The target is a peptidase inhibitor of family I36 from Lentzea.

Target sequence: MLASRAAALVAGAVMAGSLYAAAPAVAGPVSPAAWSDCPANRFCMWTGVSGTARIIILRVGDADLGVPGPRPEVRSAYNRTAAPWCLYGRTNYMDLIAVVDPGGRENLPPDARVASVRPCP

Starting nanobody (VHH), numbered sequentially along the chain: QVQLQESGGGLVQPGGSLRLSCAASGDVSGLILSGWYRQSPGKQRELVATISSDGIPEHVYSVKGRFTISRENAKNAWYLQMNSLKPEDTGVYYCHAVFTSGSKSWGQGTQVTVSS

Backbone model:
């Protein structure tokens, strides 16, 4: 726990708990701007891992991500809504493959195929 | 805060059945989605099934027709009936809960082993 380096704080919701220090070196690639490209109260997906490459921004579900086509190869998601979102392997919300919890940022398995998506019913 | 406890795991032969139970205790207000995940050795935890607070179930394709998630609102519990079990169903099964606050909870897991 390296807790002793001050950084500019952006007061978001809650950073309760211990004391803070400046961040140590980041272990892997960090793309804060890529994740931050997802607007508040939206569900976002990307064709790259960790919020990289092309972004798809949704307010409501989409029964066929291949329309107007071609279907994006979804690799990551960020759920900035208050509801869990369900990802499906076939169009029209068939073949559930994943749930992204509220606030969740996730990389999908490399062979996942996402064809439709909606807030979980 | 919410505590989740799984039960009902065990050793079963292929083709057999088990029923898992998840009991939630503590402040369960705001629960919107309940679920089951599993983790096989050396693999990542994967989704198995979900059920909404109003009882709408969904199952991943690999278990559809064999597993059934259900919930009992009066007991703050949900269940996974697992039929026609196969060796690939072996793993640690975790219950999961999502709340309107955005918070989530996990159980500690129950082992399911399917082998001759």
């Amino acid at each position: 726990m390296l807790a002793s380096r001050a950084a500019a704080l952006v007061a978001g919701a809650v950073m309760a708990g211990s004391l803070y220090a400046a961040a140590p070196a980041v272990a892997g690639p960090v793309s804060p701007a890529a994740w931050s490209d997802c607007p508040a109260n939206r569900f976002c997906m990307w064709t790259g891992v960790s919020g990289t490459a092309r972004i798809i921004i949704l307010r409501v579900g989409d029964a066929d991500l291949g329309v107007p086509g071609p279907r994006p190869e979804v690799r990551s998601a960020y759920n900035r809504t208050a509801a869990p979102w369900c990802l499906y392997g076939r169009t029209n919300y068939m073949d559930l493959i994943a749930v992204v919890d509220p606030g969740g940022r996730e990389n999908l398995p490399p062979d996942a195929r996402v064809a439709s998506v909606r807030p979980c019913p | 805060q919410v505590q989740l406890q799984e039960s009902g795991g065990g050793l079963v032969q292929p083709g057999g059945s088990l029923r898992l139970s998840c009991a939630a205790s503590g402040d369960v207000s705001g629960l919107i989605l309940s679920g089951w995940y599993r983790q096989s050795p050396g693999k990542q935890r994967e989704l198995v099934a979900t059920i909404s607070s109003d009882g709408i179930p969904e199952h991943v394709y690999s278990v559809k027709g064999r597993f059934t998630i259900s919930r009992e609102n009066a007991k703050n519990a949900w269940y996974l009936q697992m039929n026609s079990l196969k060796p690939e169903d072996t793993g640690v099964y975790y219950c999961h809960a999502v709340f309107t606050s955005g918070s989530k909870s996990w159980g500690q897991g129950t082992q399911v082993t399917v082998s001759s």

Nothing here has been measured: all structures and all effects on binding are computed predictions.

The first variant combines S52I and E58R in the binder's CDR2 and ranks far lower than the starting design. Binder S52 only grazes target P121, whereas E58 hydrogen-bonds to target Y88, lies against Y88 and P121, and forms a salt bridge with R118. The variant has no reliable pose. An arginine at 58 would face a like charge on target R118, a plausible cause, although the bulkier isoleucine may contribute. Neither edit is kept.

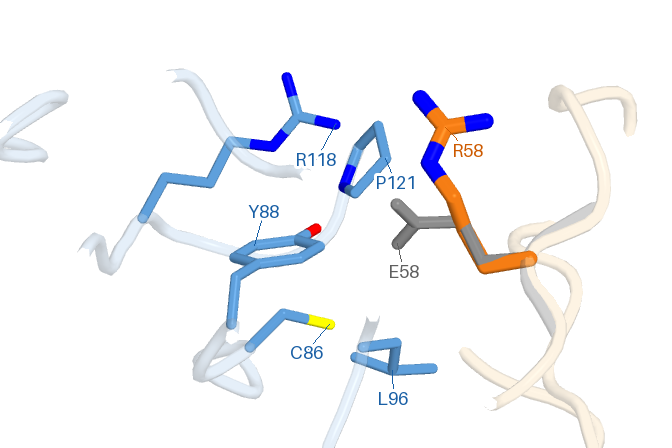
E58R laid onto the earlier pose near target Y88, R118 and P121, with the old side chain in gray, the new one in orange and target residues in blue. In every panel, a dashed line is a polar contact in that particular model; a bond that most other predictions lack is treated as absent in the text.

L31I in CDR1 together with P57A in CDR2 is predicted to be beneficial. Neither position holds a steady contact with the target before or after, but binder V98, already touching target P102, now also meets P84. The effect may be indirect, perhaps through a change in how the loops settle. Both edits are carried forward.

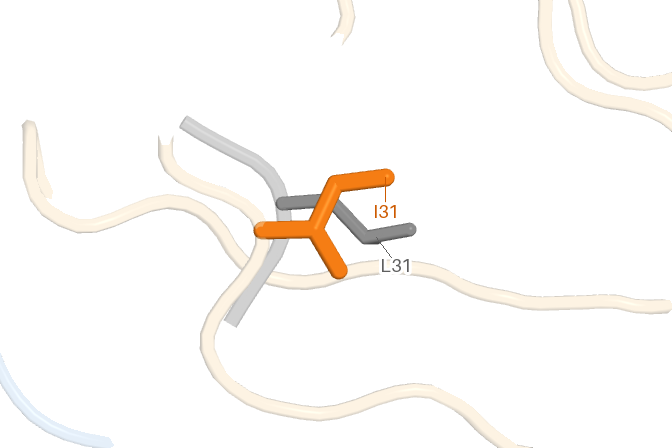
Close-up of L31I, with no target residue near enough to be drawn.

With S103R and K104I in CDR3, computed binding goes up. Binder K104 forms a salt bridge with target D101; isoleucine gives up that charge pairing but still rests against D101. Position 103 has no steady contact as either serine or arginine. The salt bridge thus appears dispensable, perhaps because an exposed ion pair gains little over being solvated. This variant becomes the best design so far.

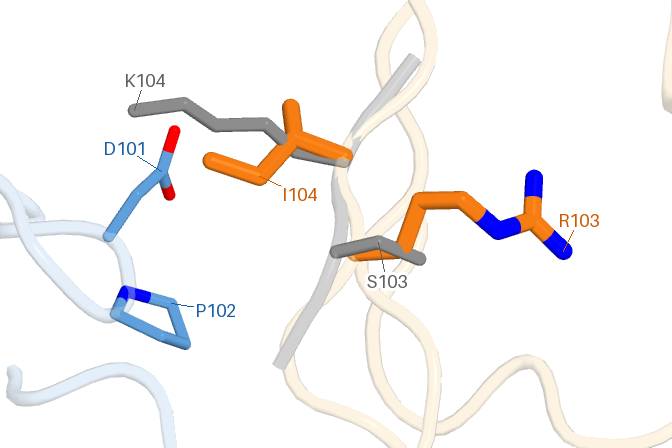
K104I and S103R, shown with target D101 and P102.

The variant carrying I56W in CDR2 and V98I in CDR3 underperforms by a wide margin in silico. In the best design so far, binder I56 leans on target P121, and V98 sits against P84 and P102. Both edits enlarge side chains already in contact, and no dependable pose emerges. Crowding at either site could be responsible, and both edits are dropped.

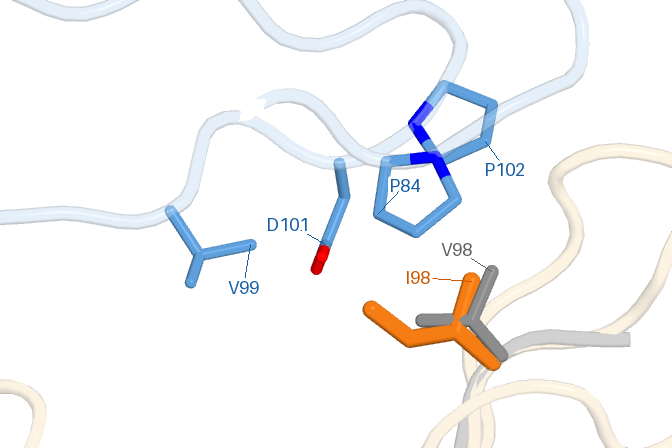
V98I placed on the earlier pose, among target P84, V99, D101 and P102.

F99R and T100S, neighbors in CDR3, are predicted to be strongly deleterious. The original residues each brush target A82, and their replacements make no steady contact. Losing such light contacts hardly explains so large a drop. The phenylalanine may help to shape the loop, and it stays, along with the threonine.

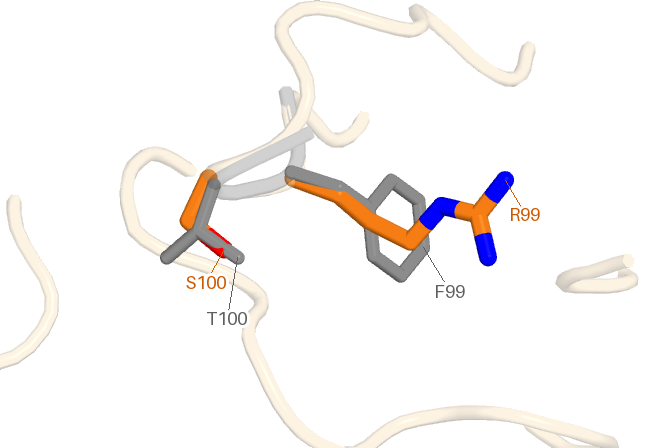
T100S and F99R, with the old binder laid onto the new pose and no target residue within drawing range.

Pairing L33V in CDR1 with F99Y in CDR3 gives what is expected to be a much weaker binder. Binder L33 nestles against target P84, V99 and C120, while F99 only skims A82. The variant cannot be placed with confidence. A shorter valine might fail to reach this nonpolar patch, though the added tyrosine hydroxyl could also matter. The pair is discarded.

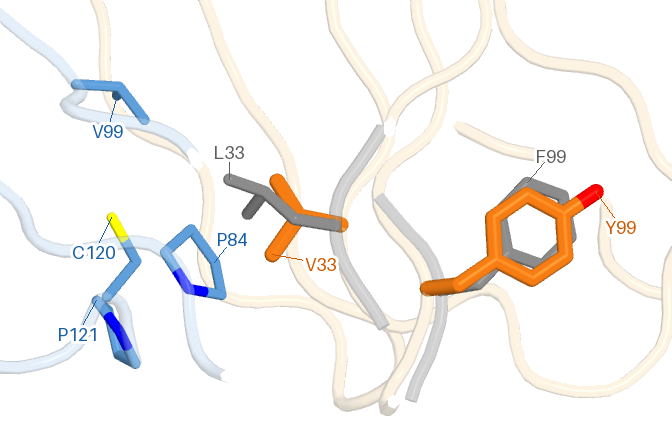
L33V and F99Y overlaid on the earlier pose, with target P84, V99, C120 and P121.

Computed binding goes down sharply with V98M and F99I in CDR3. The binder's valine contacts target P84 and P102, and its phenylalanine lightly touches A82; after the edits, the pose is uncertain. Methionine is longer and more flexible than valine, and isoleucine lacks the aromatic ring, so either could unsettle the loop. The best design so far is unchanged.

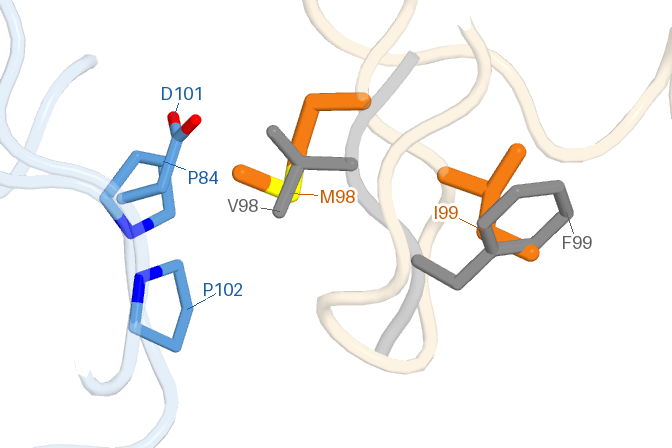
V98M and F99I near target P84, D101 and P102.

A variant with I32G in CDR1 and D54E in CDR2 outperforms the best design so far in silico. Glycine gives up the contact that binder I32 makes with target P84, and position 54 has no steady contact with either acidic side chain. The contacts do not account for the gain, although glycine might let CDR1 adopt a more comfortable backbone shape. Both edits are retained.

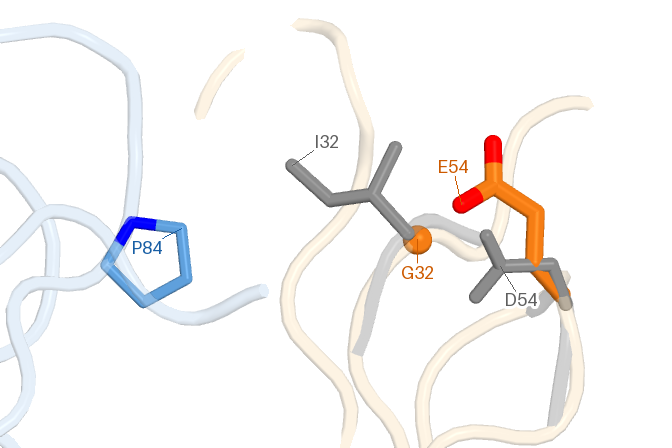
I32G and D54E, shown with target P84.

L33I in CDR1 plus S101P in CDR3 ranks far lower. Isoleucine meets the same target residues as leucine, P84 and C120, and proline grazes target A82 just as serine does, so the contacts leave the result unexplained. Branching nearer the backbone at 33 or a stiffened CDR3 could each carry a cost. Neither edit is adopted.

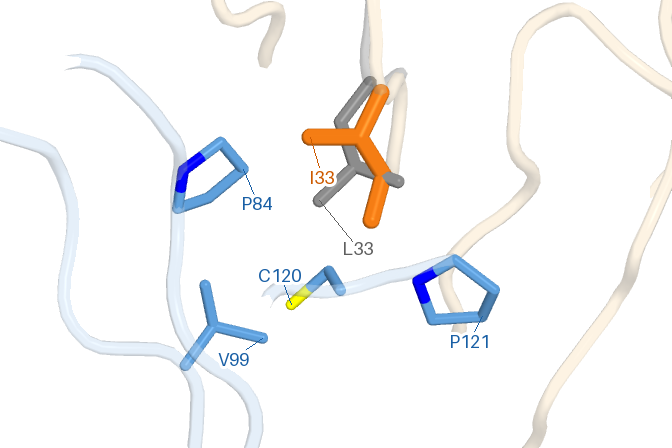
L33I beside target P84, V99, C120 and P121.

Introducing I56Y in CDR2 and G102F in CDR3 is predicted to be highly deleterious. Binder I56 rests on target P121, and binder G102 lies at the edge of contact with target A82 and P102. With the two aromatic rings, no convincing pose is found. They may be hard to accommodate, or CDR3 may need the backbone freedom of glycine. Both are set aside.

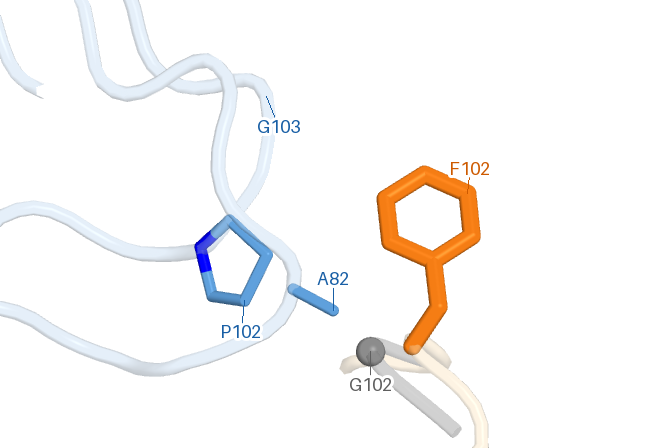
G102F superimposed on the earlier pose, near target A82, P102 and G103.

The combination of L33W in CDR1 and I56L in CDR2 underperforms badly in silico. Where binder L33 touches target P84 and C120, tryptophan lies against A83 and P84 and hydrogen-bonds to the backbone at C120 and P121. Leucine at 56 preserves the contact with target P121. New hydrogen bonding does not ensure a better design: the large indole may shift the binder from its preferred fit, or leucine may match the proline less well. The edits are not kept.

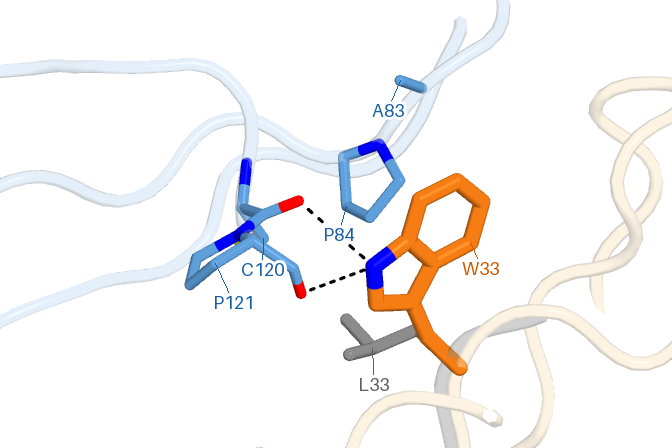
L33W with target A83, P84, C120 and P121, the old binder laid onto the new pose.

S52A and H59R, both in CDR2, yield a design expected to be a far weaker binder. Binder S52 has only a glancing contact with target P121, as does H59 with L96, yet the variant has no trustworthy pose. A long, charged arginine may sit poorly beside the nonpolar surface around target L96, or the serine hydroxyl may support the loop. The original residues remain.

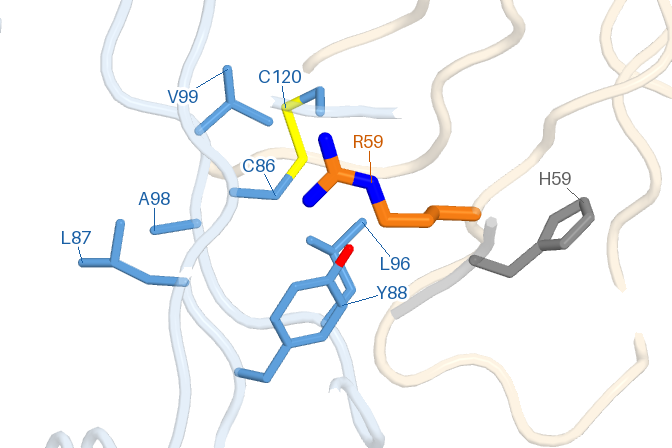
H59R set on the earlier pose, with target Y88, L96, A98 and V99 among the residues drawn.

With E58M in CDR2 and G102P in CDR3, computed binding falls steeply. Methionine cannot reproduce the salt bridge from binder E58 to target R118 and is a poor substitute in the hydrogen bond to Y88. Proline restricts the backbone where glycine skirts target A82 and P102. No well-defined pose results, and either change could be the reason. Neither goes forward.

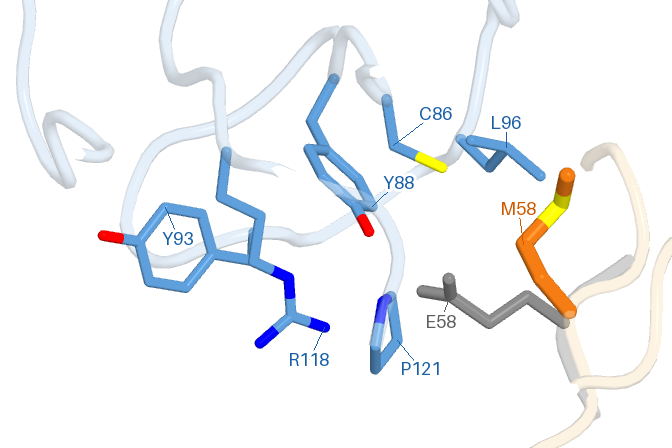
E58M laid onto the earlier pose, near target Y88, R118 and P121.

The variant with I56D in CDR2 and G102M in CDR3 ranks lower than the best design so far. Aspartate only brushes target P121, where isoleucine makes a full contact, while methionine turns the marginal contacts of glycine with target A82 and P102 into firmer ones. A charged group is a poor partner for a proline ring, which may outweigh the added packing, though losing glycine could itself be costly. The pair is dropped.

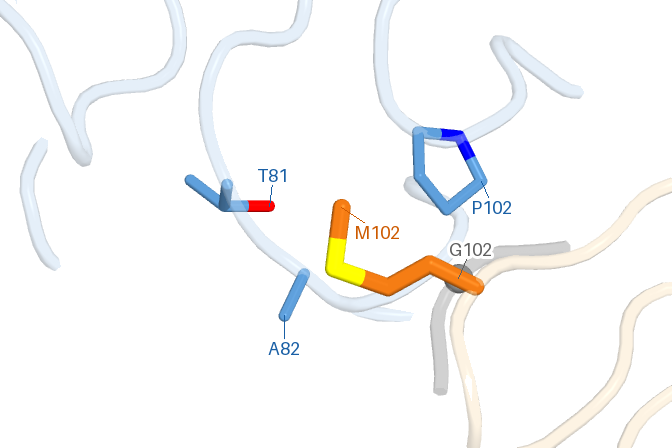
G102M beside target T81, A82 and P102.

I31L, which restores the starting residue in CDR1, and V98F in CDR3 are together predicted to be deleterious. Position 31 still has no steady contact, and phenylalanine touches the same target prolines as valine, P84 and P102. The larger ring gains no new partner and may fit less comfortably, but the reversion could also be responsible. Binder I31 and V98 stay.

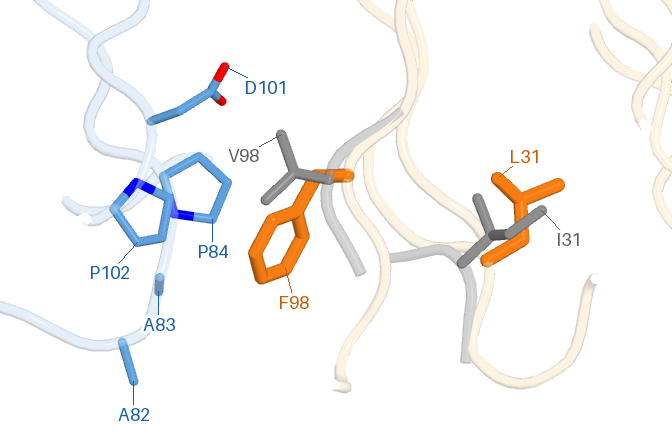
V98F and I31L, with target A82, A83, P84, D101 and P102.

Combining E58M in CDR2 with I104N in CDR3 ranks far lower. The binder loses the carboxylate that engages target Y88 and R118, and a polar amide replaces the isoleucine lying against target D101 and P102. The pose is again unresolved. Every variant that replaces E58 behaves this way, whatever the accompanying edit, which suggests that the glutamate anchors the interface. Both edits are discarded.

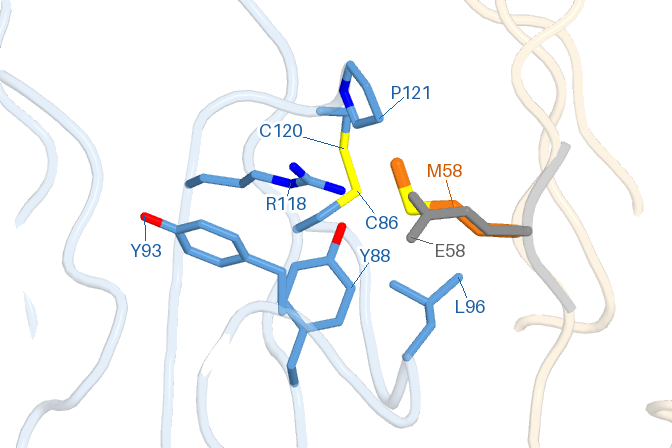
E58M overlaid on the earlier pose, with target Y88, R118, C120 and P121 among the residues drawn.

The best design overall carries L31I, I32G, D54E, P57A, S103R and K104I. It ranks far higher than the starting design, and its interface is predicted with confidence.

Final sequence: QVQLQESGGGLVQPGGSLRLSCAASGDVSGIGLSGWYRQSPGKQRELVATISSEGIAEHVYSVKGRFTISRENAKNAWYLQMNSLKPEDTGVYYCHAVFTSGRISWGQGTQVTVSS

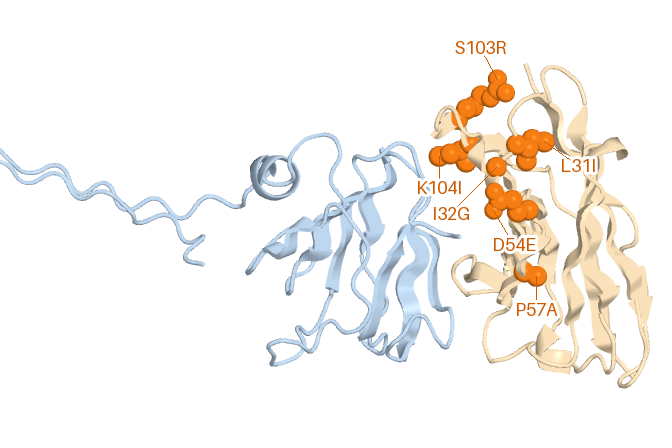
The whole final complex, with the target in pale blue, the binder in pale orange and side chains that differ from the start as orange spheres.

For this target, the predictions favor a polar anchor accompanied by aliphatic side chains of moderate size. The anchor is binder E58, whose carboxylate pairs with target R118 and accepts a hydrogen bond from Y88. The favored nonpolar contacts are binder L33 against target P84 and C120, I56 against P121, and V98 against P84 and P102. Binder I104 lies against target D101 and P102, and this position does not appear to need a positive charge. Framework L47 covers target L96, A98 and V99, and binder H96 hydrogen-bonds to target D101, although neither is tested by an edit.

The predictions argue against removing or reversing the charge at binder 58, changing the size or branching at 33, 56 and 98, or putting a charge at 56. They also favor keeping binder S52, H59, F99 and G102 despite their light contacts, and avoiding proline at 101 and 102. Because edits always come in pairs, these preferences are inferences from patterns across variants. The predicted gains arise mostly from edits at the margins of the interface or outside it, with the central contacts left intact.